The target is a TetR/AcrR family transcriptional regulator from Streptomycetaceae, and the binder is a small designed protein.

Target sequence: MENAIFEATIDQLTSGGYARLTMEGVAGAARTGKAALYRRWASKDELVIDALDATLPRPYDTPDLGSADLELRQLIELFMGAMNSPTGAAIQTLMGEIDHERAEVFKDFIGQRVIEPTKETILAILRRGADRGDVRPGAATALVADVVPAMLLYQVKICGRENMGPDFGARLLDEVLRPLIRA

Starting binder sequence: SLSSAFGLSDEDFEAMLKVAQKLEDIYKNSKDPEVRRKALAQALVIFYHPFFNGGDGIEDMQRDVDSN

Here is the predicted structure of the unmutated complex.
């Protein structure tokens, strides 16, 4: 039953947006009663947070591929693929749609469940590369690891999600990140 | 507006632009490749912390830049 509720929540977020999402609509799509939803979630926001949390892919640990370039390329490809998933699309819809009052709750969730795990993986890749000699030692920092999520946030919030071309991930690696991490 | 896209007041957005100017000055005036790369990375993330933390995020960025 929870799977059907979460799937209905994600589907309605991606098709109709956050503003049009209702507890009644989710209950109908999941073939359950509104009272059953309210027993478990006091609000639409609580339901949305739980649905996103339950459907996010697990944090990715890139295996050692012998170079940070290969490891970052694989990570960015997987992250770009995840952004195109139903859950990823729902998150992007939320980020583009939420007002000031809801921004903190969803920002905290996205920061802790999407951004911080991705930064940890990137930093591990950079440290491994510095130890191998393919990353300059000064690049293995939290600041450089922040560049990837910061550029994605900029693209989604400022440039528009629809303006992210199919080569965005490759350009991010080749034109932005690689110059920062190589000598 | 750019300030509303970041969730910032006009005053906080202006403070962010002053940090950006300091970073540009550091980048242009340094010959040390490490200082230049750090300033560039700080500039690339300049809106990231303010987006998540508002005015406190700007203060954090100011502190980081001042420690260069």
């Amino acid at each position: 039953m929870e799977n059907a509720i979460f799937e209905a929540t994600i589907d309605q977020l991606t098709s109709g947006g956050y503003a049009r999402l209702t507890m009644e609509g989710v209950a109908g799509a999941a073939r359950t009663g509104k009272a059953a939803l309210y027993r478990r979630w006091a609000s639409k926001d609580e339901l949305v947070i739980d649905a996103l949390d339950a459907t996010l892919p697990r944090p990715y640990d890139t295996p050692d591929l012998g170079s940070a370039d290969l490891e970052l390329r694989q990570l960015i490809e997987l992250f770009m693929g995840a952004m195109n998933s139903p859950t990823g699309a729902a998150i992007q819809t939320l980020m583009g749609e939420i007002d000031h009052e809801r921004a903190e709750v969803f920002k905290d969730f996205i920061g802790q469940r999407v951004i911080e795990p991705t930064k940890e993986t990137i930093l591990a890749i950079l440290r491994r590369g510095a130890d191998r000699g393919d990353v300059r030692p000064g690049a293995a920092t939290a600041l450089v690891a922040d560049v990837v999520p910061a550029m994605l946030l900029y693209q989604v919030k400022i440039c528009g999600r629809e303006n992210m071309g199919p080569d965005f991930g490759a350009r991010l690696l080749d034109e932005v990140l690689r110059p920062l991490i190589r000598a | 507006s750019l300030s509303s896209a970041f969730g910032l007041s006009d005053e906080d957005f202006e403070a962010m632009l002053k940090v950006a100017q300091k970073l540009e000055d550091i980048y242009k005036n340094s010959k040390d490749p490490e200082v230049r790369r750090k300033a560039l990375a700080q500039a690339l993330v300049i809106f990231y912390h303010p987006f998540f933390n508002g005015g406190d995020g700007i203060e954090d960025m100011q502190r980081d830049v001042d420690s260069n």

Every structure and every binding change described here is computed by a model that scores predicted interfaces; none has been measured in the laboratory.

## F47L

The first mutant replaces F47 with leucine, and the modelled interface deteriorates. F47 sits on helix 3 of the binder, where its aromatic ring packs against L153 and Y154 of the target. In the mutant, L47 keeps no steady contact with the target at all. Leucine is still hydrophobic, but it is smaller and lacks the ring, so it probably fills this spot less well. F47 stays, and the starting design remains the parent.

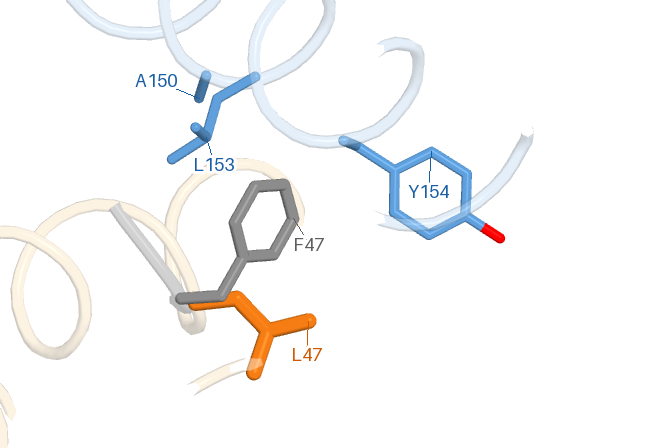
Close-up of F47L, with the old side chain in gray, the new one in orange, and the target's A150, L153 and Y154 in blue. In every panel, a dashed line is a polar contact in that particular model; the text counts only contacts that most of the models share.

## L44N

Here L44 becomes asparagine, a replacement predicted to be strongly harmful. In the parent, L44 lies on helix 3 and packs on the target's V147, one hydrophobic side chain against another. The model finds no placement of the mutant that it trusts, so there are no new contacts to read. A likely reason is polarity: asparagine has a similar size to leucine but offers a polar amide where the target presents a greasy surface. The parent is unchanged.

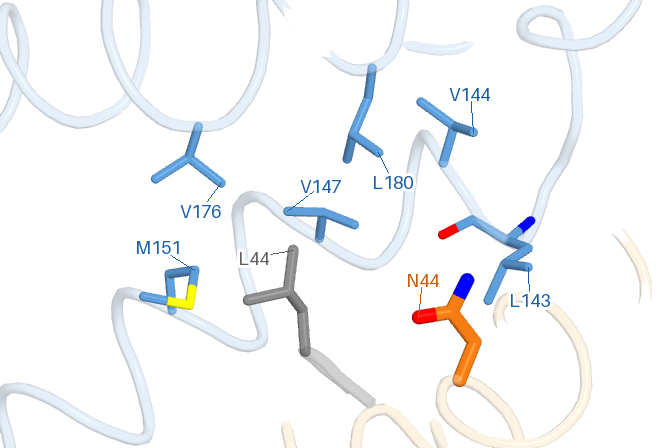
Close-up of L44N, laid onto the parent's pose, with the target's L143, V144, V147, M151, V176 and L180.

## F47Y

Position 47 returns, this time with tyrosine in place of phenylalanine. The modelled interface deteriorates again. Yet the contacts look richer than before: Y47 still packs on the target's L153 and Y154, and also reaches K157 and I158. Elsewhere, the binder's G7 gains a backbone hydrogen bond with H100 of the target, while binder residues Y48 and F52 now pack on L153. These contacts do not explain the result. Tyrosine differs from phenylalanine only by a polar hydroxyl, which may be poorly suited to this spot, but that is an inference. The lesson is that a longer list of contacts need not mean a better predicted interface. F47 is kept.

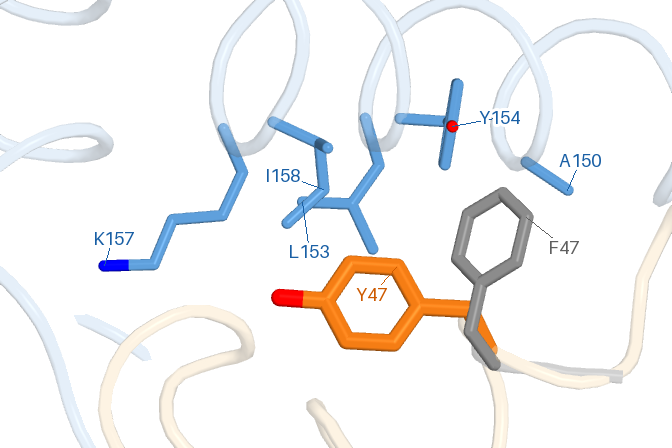
Close-up of F47Y with the target's A150, L153, Y154, K157 and I158.

## I58V

This mutant moves to helix 4 of the binder, where I58 is replaced by valine, and the modelled interface improves. I58 has no steady contact with the target, and neither does V58. The two side chains are both branched and hydrophobic, valine being the smaller by one carbon. The benefit must therefore be indirect, perhaps through the way the binder packs against itself, but the contacts do not show how. I58V is carried forward, and the design containing it becomes the new parent.

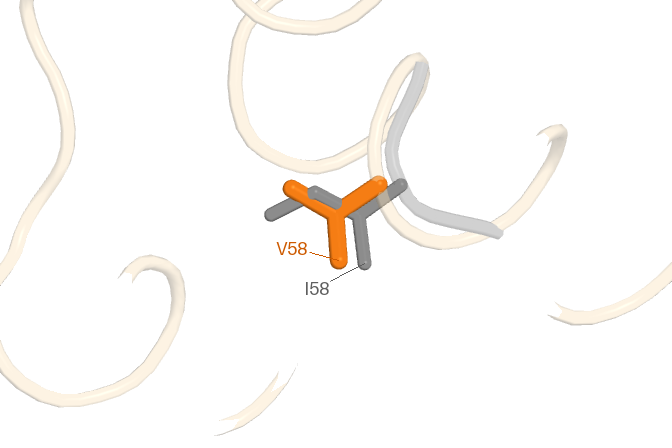
Close-up of I58V, where no target residue is close enough to be drawn.

## R37V

R37 on helix 3 is replaced by valine, and the prediction is a large loss. On paper the parent's arginine looks like a weak point, because it sits close to the target's R136 and the two carry like charges. It also packs on R136 and L180, however, so its long side chain does cover some of the target. With V37 the model settles on no reliable pose. Valine removes the charge clash but is much shorter, and the lost reach may matter more than the relief. Like charges near each other are not automatically a fault worth removing. R37 stays in the parent.

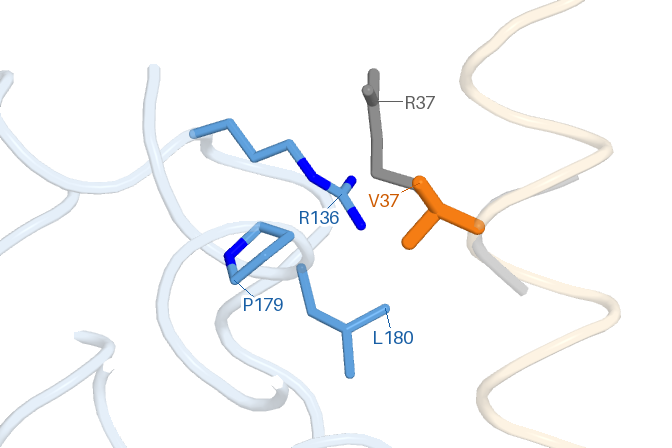
Close-up of R37V, laid onto the parent's pose, with the target's R136, P179 and L180.

## G55P

Back on helix 4, G55 is replaced by proline, a change predicted to be helpful. Like position 58, position 55 has no steady contact with the target, before or after. The differences appear elsewhere in the binder: F6 now packs on the target's Y154, E34 packs on R136, and the backbone of L44 makes a hydrogen bond to Y154, while L44 no longer packs on M151. Glycine is the most flexible residue and proline the most rigid, so the replacement may steady the binder's own fold, though the contacts cannot confirm this. G55P joins I58V in the new parent.

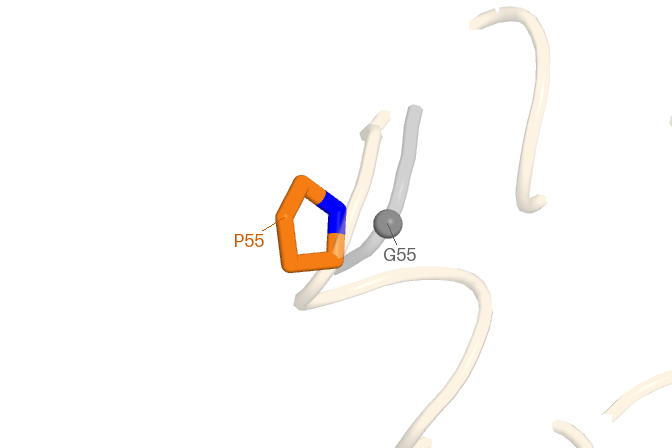
Close-up of G55P, where no target residue is close enough to be drawn.

## F51Y

F51, on helix 3, is replaced by tyrosine, and the modelled interface holds level. In the parent, F51 packs on the target's M95, K107 and L153, and its backbone makes a hydrogen bond to K107. Y51 keeps that bond and still packs on K107 and L153, trading M95 for K157. The aromatic ring is preserved, which probably accounts for the small effect. Phenylalanine and tyrosine are close to interchangeable here, unlike at position 47. With no gain to carry forward, the parent retains F51.

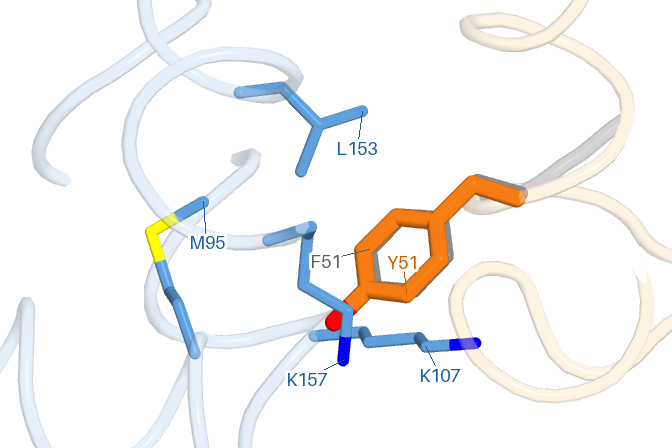
Close-up of F51Y with the target's M95, K107, L153 and K157.

## F52M

The neighboring F52 becomes methionine, and this replacement is predicted to be harmless. F52 makes only light contact with its surroundings on the target: M95, K107, G111, I115 and L153. M52 packs on K107 and I115 instead. There are small shifts nearby: the binder's R37 makes a hydrogen bond to the backbone of the target's R182, the backbone of Y48 makes one to Y154, and Y48 stops packing on I115. Methionine is also large and hydrophobic, so it can plausibly stand in for a ring that was never tightly held. The parent keeps F52.

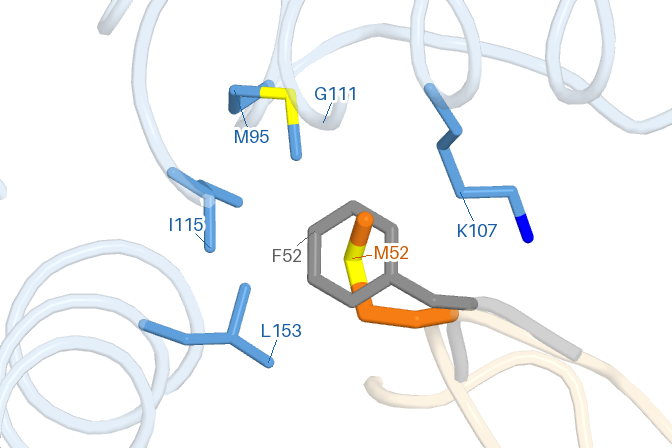
Close-up of F52M with the target's M95, K107, G111, I115 and L153.

## L44D

L44 is replaced once more, now by aspartate, and the modelled interface deteriorates severely. The parent's L44 packs on V147 of the target, and its backbone makes a hydrogen bond to Y154. For D44 the model offers no dependable pose. Aspartate brings a negative charge to a hydrophobic contact, which is likely to be costly. The result agrees with that for asparagine: of these two polar side chains, one charged and one neutral, neither is tolerated in the predictions. L44 remains.

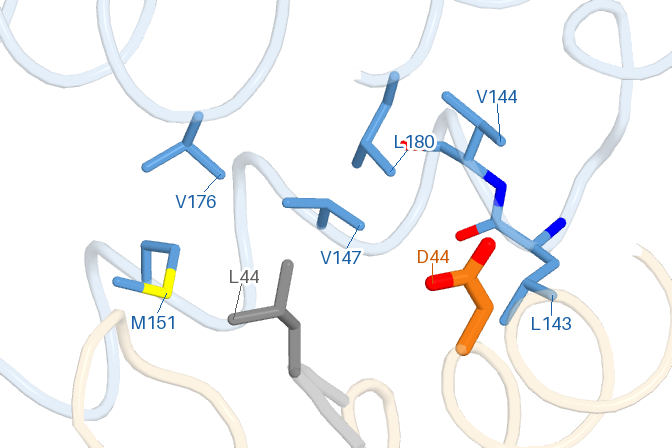
Close-up of L44D, laid onto the parent's pose, with the target's L143, V144, V147, M151, V176 and L180.

## Y48M

In this mutant Y48 gives way to methionine, with a strongly harmful predicted effect. Y48 sits on helix 3 and packs on the target's I115, D146, P149 and A150. M48 keeps the last three and swaps I115 for L153, so it is far from idle. Around it, though, F6 stops packing on Y154, and the backbones of L44 and I46 lose their hydrogen bonds to Y154, while F51 gains packing on K157. Methionine lacks both the ring and the hydroxyl of tyrosine, and this mutant cannot say which matters more. Y48 stays.

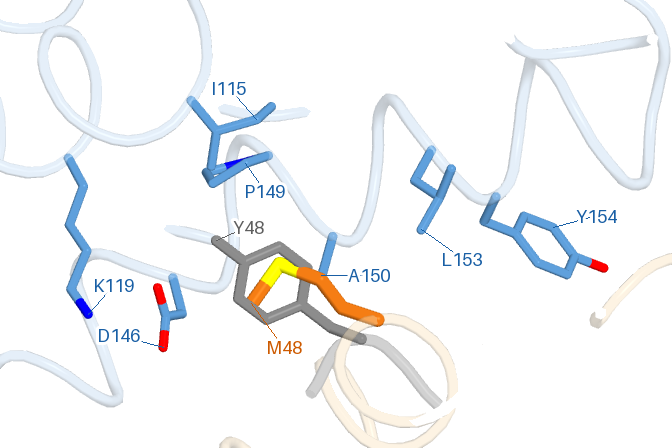
Close-up of Y48M with the target's I115, K119, D146, P149, A150, L153 and Y154.

## Y48F

Phenylalanine at position 48 keeps the ring and removes only the hydroxyl. The modelled interface is again much worse. F48 holds on to A150 but leaves I115, D146 and P149 of the target, packing on L153 and Y154 instead. The binder's F52 picks up P149, A150 and L153, while L2 loses I158 and F6 loses L153 and Y154. Since the ring alone does not rescue the position, the polar hydroxyl probably matters here, although no hydrogen bond from this side chain appears among the parent's contacts. The parent is unchanged.

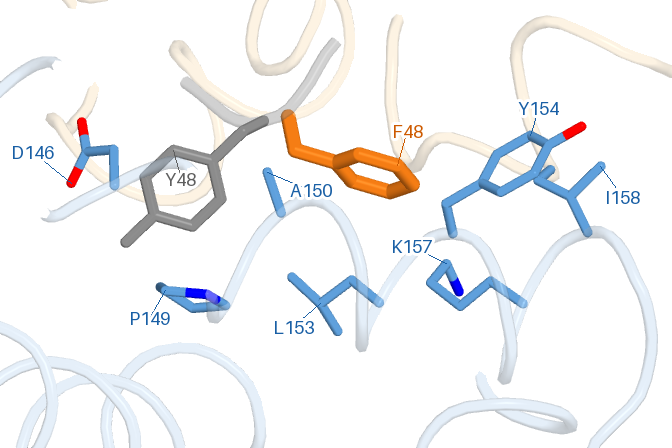
Close-up of Y48F with the target's D146, P149, A150, L153, Y154, K157 and I158.

## F6E

On helix 1, F6 is replaced by glutamate, and a large loss is predicted. In the parent, F6 packs on the target's L153, Y154, K157 and I158, a mostly hydrophobic group. No pose of the mutant earns the model's confidence. Glutamate swaps a large aromatic ring for a negative charge, and the positive charge of K157 nearby is evidently not enough to compensate in the prediction. F6 is retained.

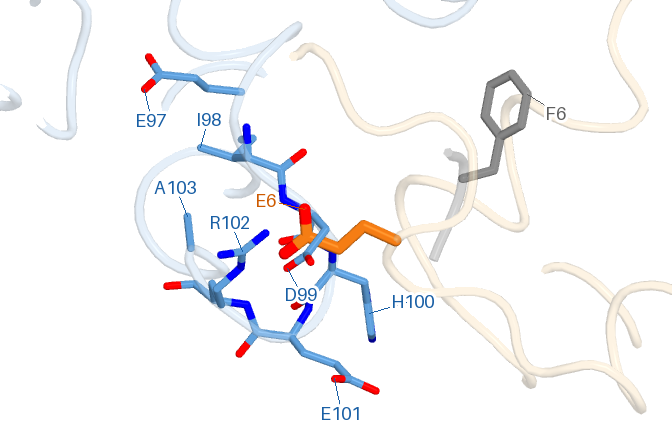
Close-up of F6E, laid onto the parent's pose, with the target's E97, I98, D99, H100, E101, R102 and A103.

## I46L

I46 on helix 3 becomes leucine, and the modelled interface is essentially unchanged. The parent's I46 touches the target through its backbone, which makes a hydrogen bond to Y154, and L46 keeps that bond. Elsewhere F51 gains packing on K157, and Y48 loses I115. Isoleucine and leucine have the same size and the same hydrophobic character, so a neutral result is unsurprising. I46 stays in the parent.

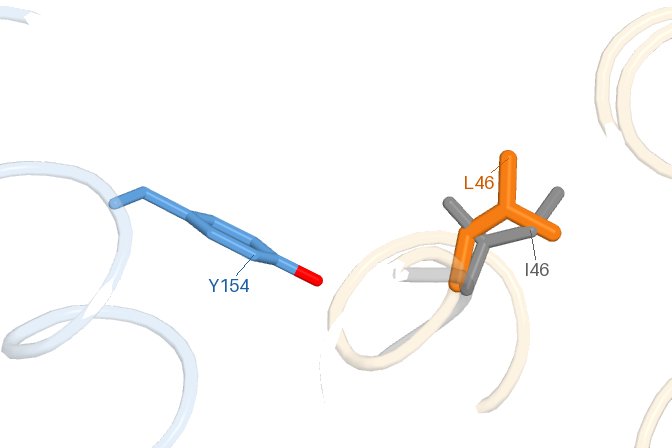
Close-up of I46L with the target's Y154.

## E34D

E34, also on helix 3, is replaced by aspartate, and the change is predicted to be harmless. E34 forms a salt bridge with the target's R136 and packs on it. D34 keeps the salt bridge but not the packing, while the binder's R37 now packs on L180 and makes a hydrogen bond to the backbone of R182. Both residues are acidic, and the retained negative charge opposite an arginine probably explains the tolerance. The parent keeps E34.

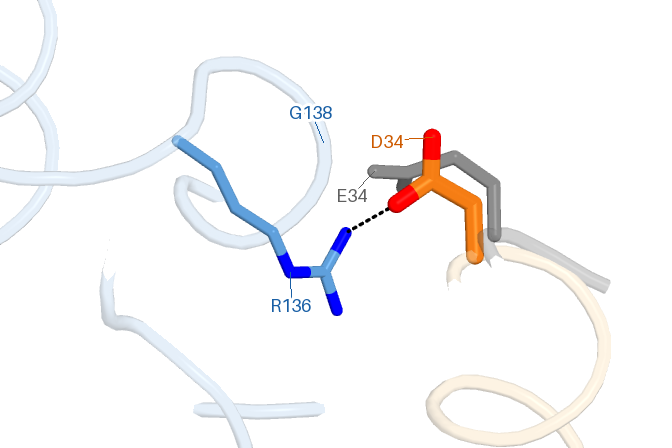
Close-up of E34D with the target's R136 and G138.

## F47K

Finally for position 47, lysine replaces phenylalanine, and the modelled interface deteriorates sharply. In the current parent, F47 packs on the target's Y154, and its backbone makes a hydrogen bond to the same residue. With K47 the model reaches no trustworthy pose. A positive charge in place of an aromatic ring is a poor match for this packing, and the predicted loss is larger than with leucine or tyrosine. F47 is kept.

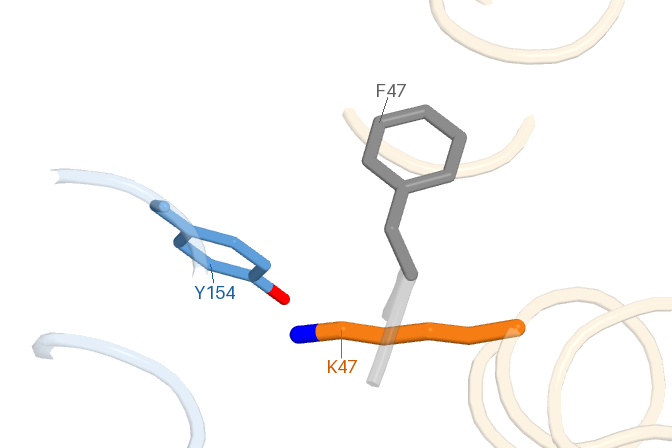
Close-up of F47K, laid onto the parent's pose, with the target's Y154.

## The best design

The overall best is the starting design with two replacements, I58V and G55P. Its modelled interface is far better than that of the start, and the model is confident in the pose.

Final binder sequence: SLSSAFGLSDEDFEAMLKVAQKLEDIYKNSKDPEVRRKALAQALVIFYHPFFNGPDGVEDMQRDVDSN

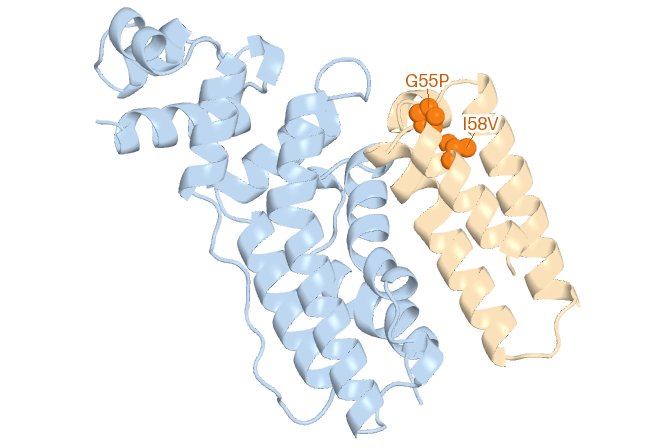
The whole final complex, with the target in pale blue, the binder in pale orange, and the side chains that differ from the start as orange spheres.

## What this target wants from a binder

The predictions favor a binder whose helix 3, helped by F6 on helix 1, lays hydrophobic and aromatic side chains on the target's helices. Position 44 needs a hydrophobic residue against V147; polar asparagine and charged aspartate both fail there. Position 6 favors an aromatic over an acid beside L153, Y154, K157 and I158. Position 47 favors phenylalanine over everything tried, with lysine the worst choice. Position 48 favors tyrosine itself, since neither methionine nor phenylalanine replaces it.

Other positions are more forgiving. Position 51 accepts either phenylalanine or tyrosine, position 52 phenylalanine or methionine, and position 46 isoleucine or leucine. Position 34 wants an acid facing R136. Arginine at 37 is best left alone, despite its like-charged neighbor, at least where valine is the alternative.

Both predicted gains come from helix 4, at positions that do not touch the target. When the contact surface already fits well, the predictions favor looking for improvement in the scaffold behind it, even if the contacts cannot say exactly why it helps.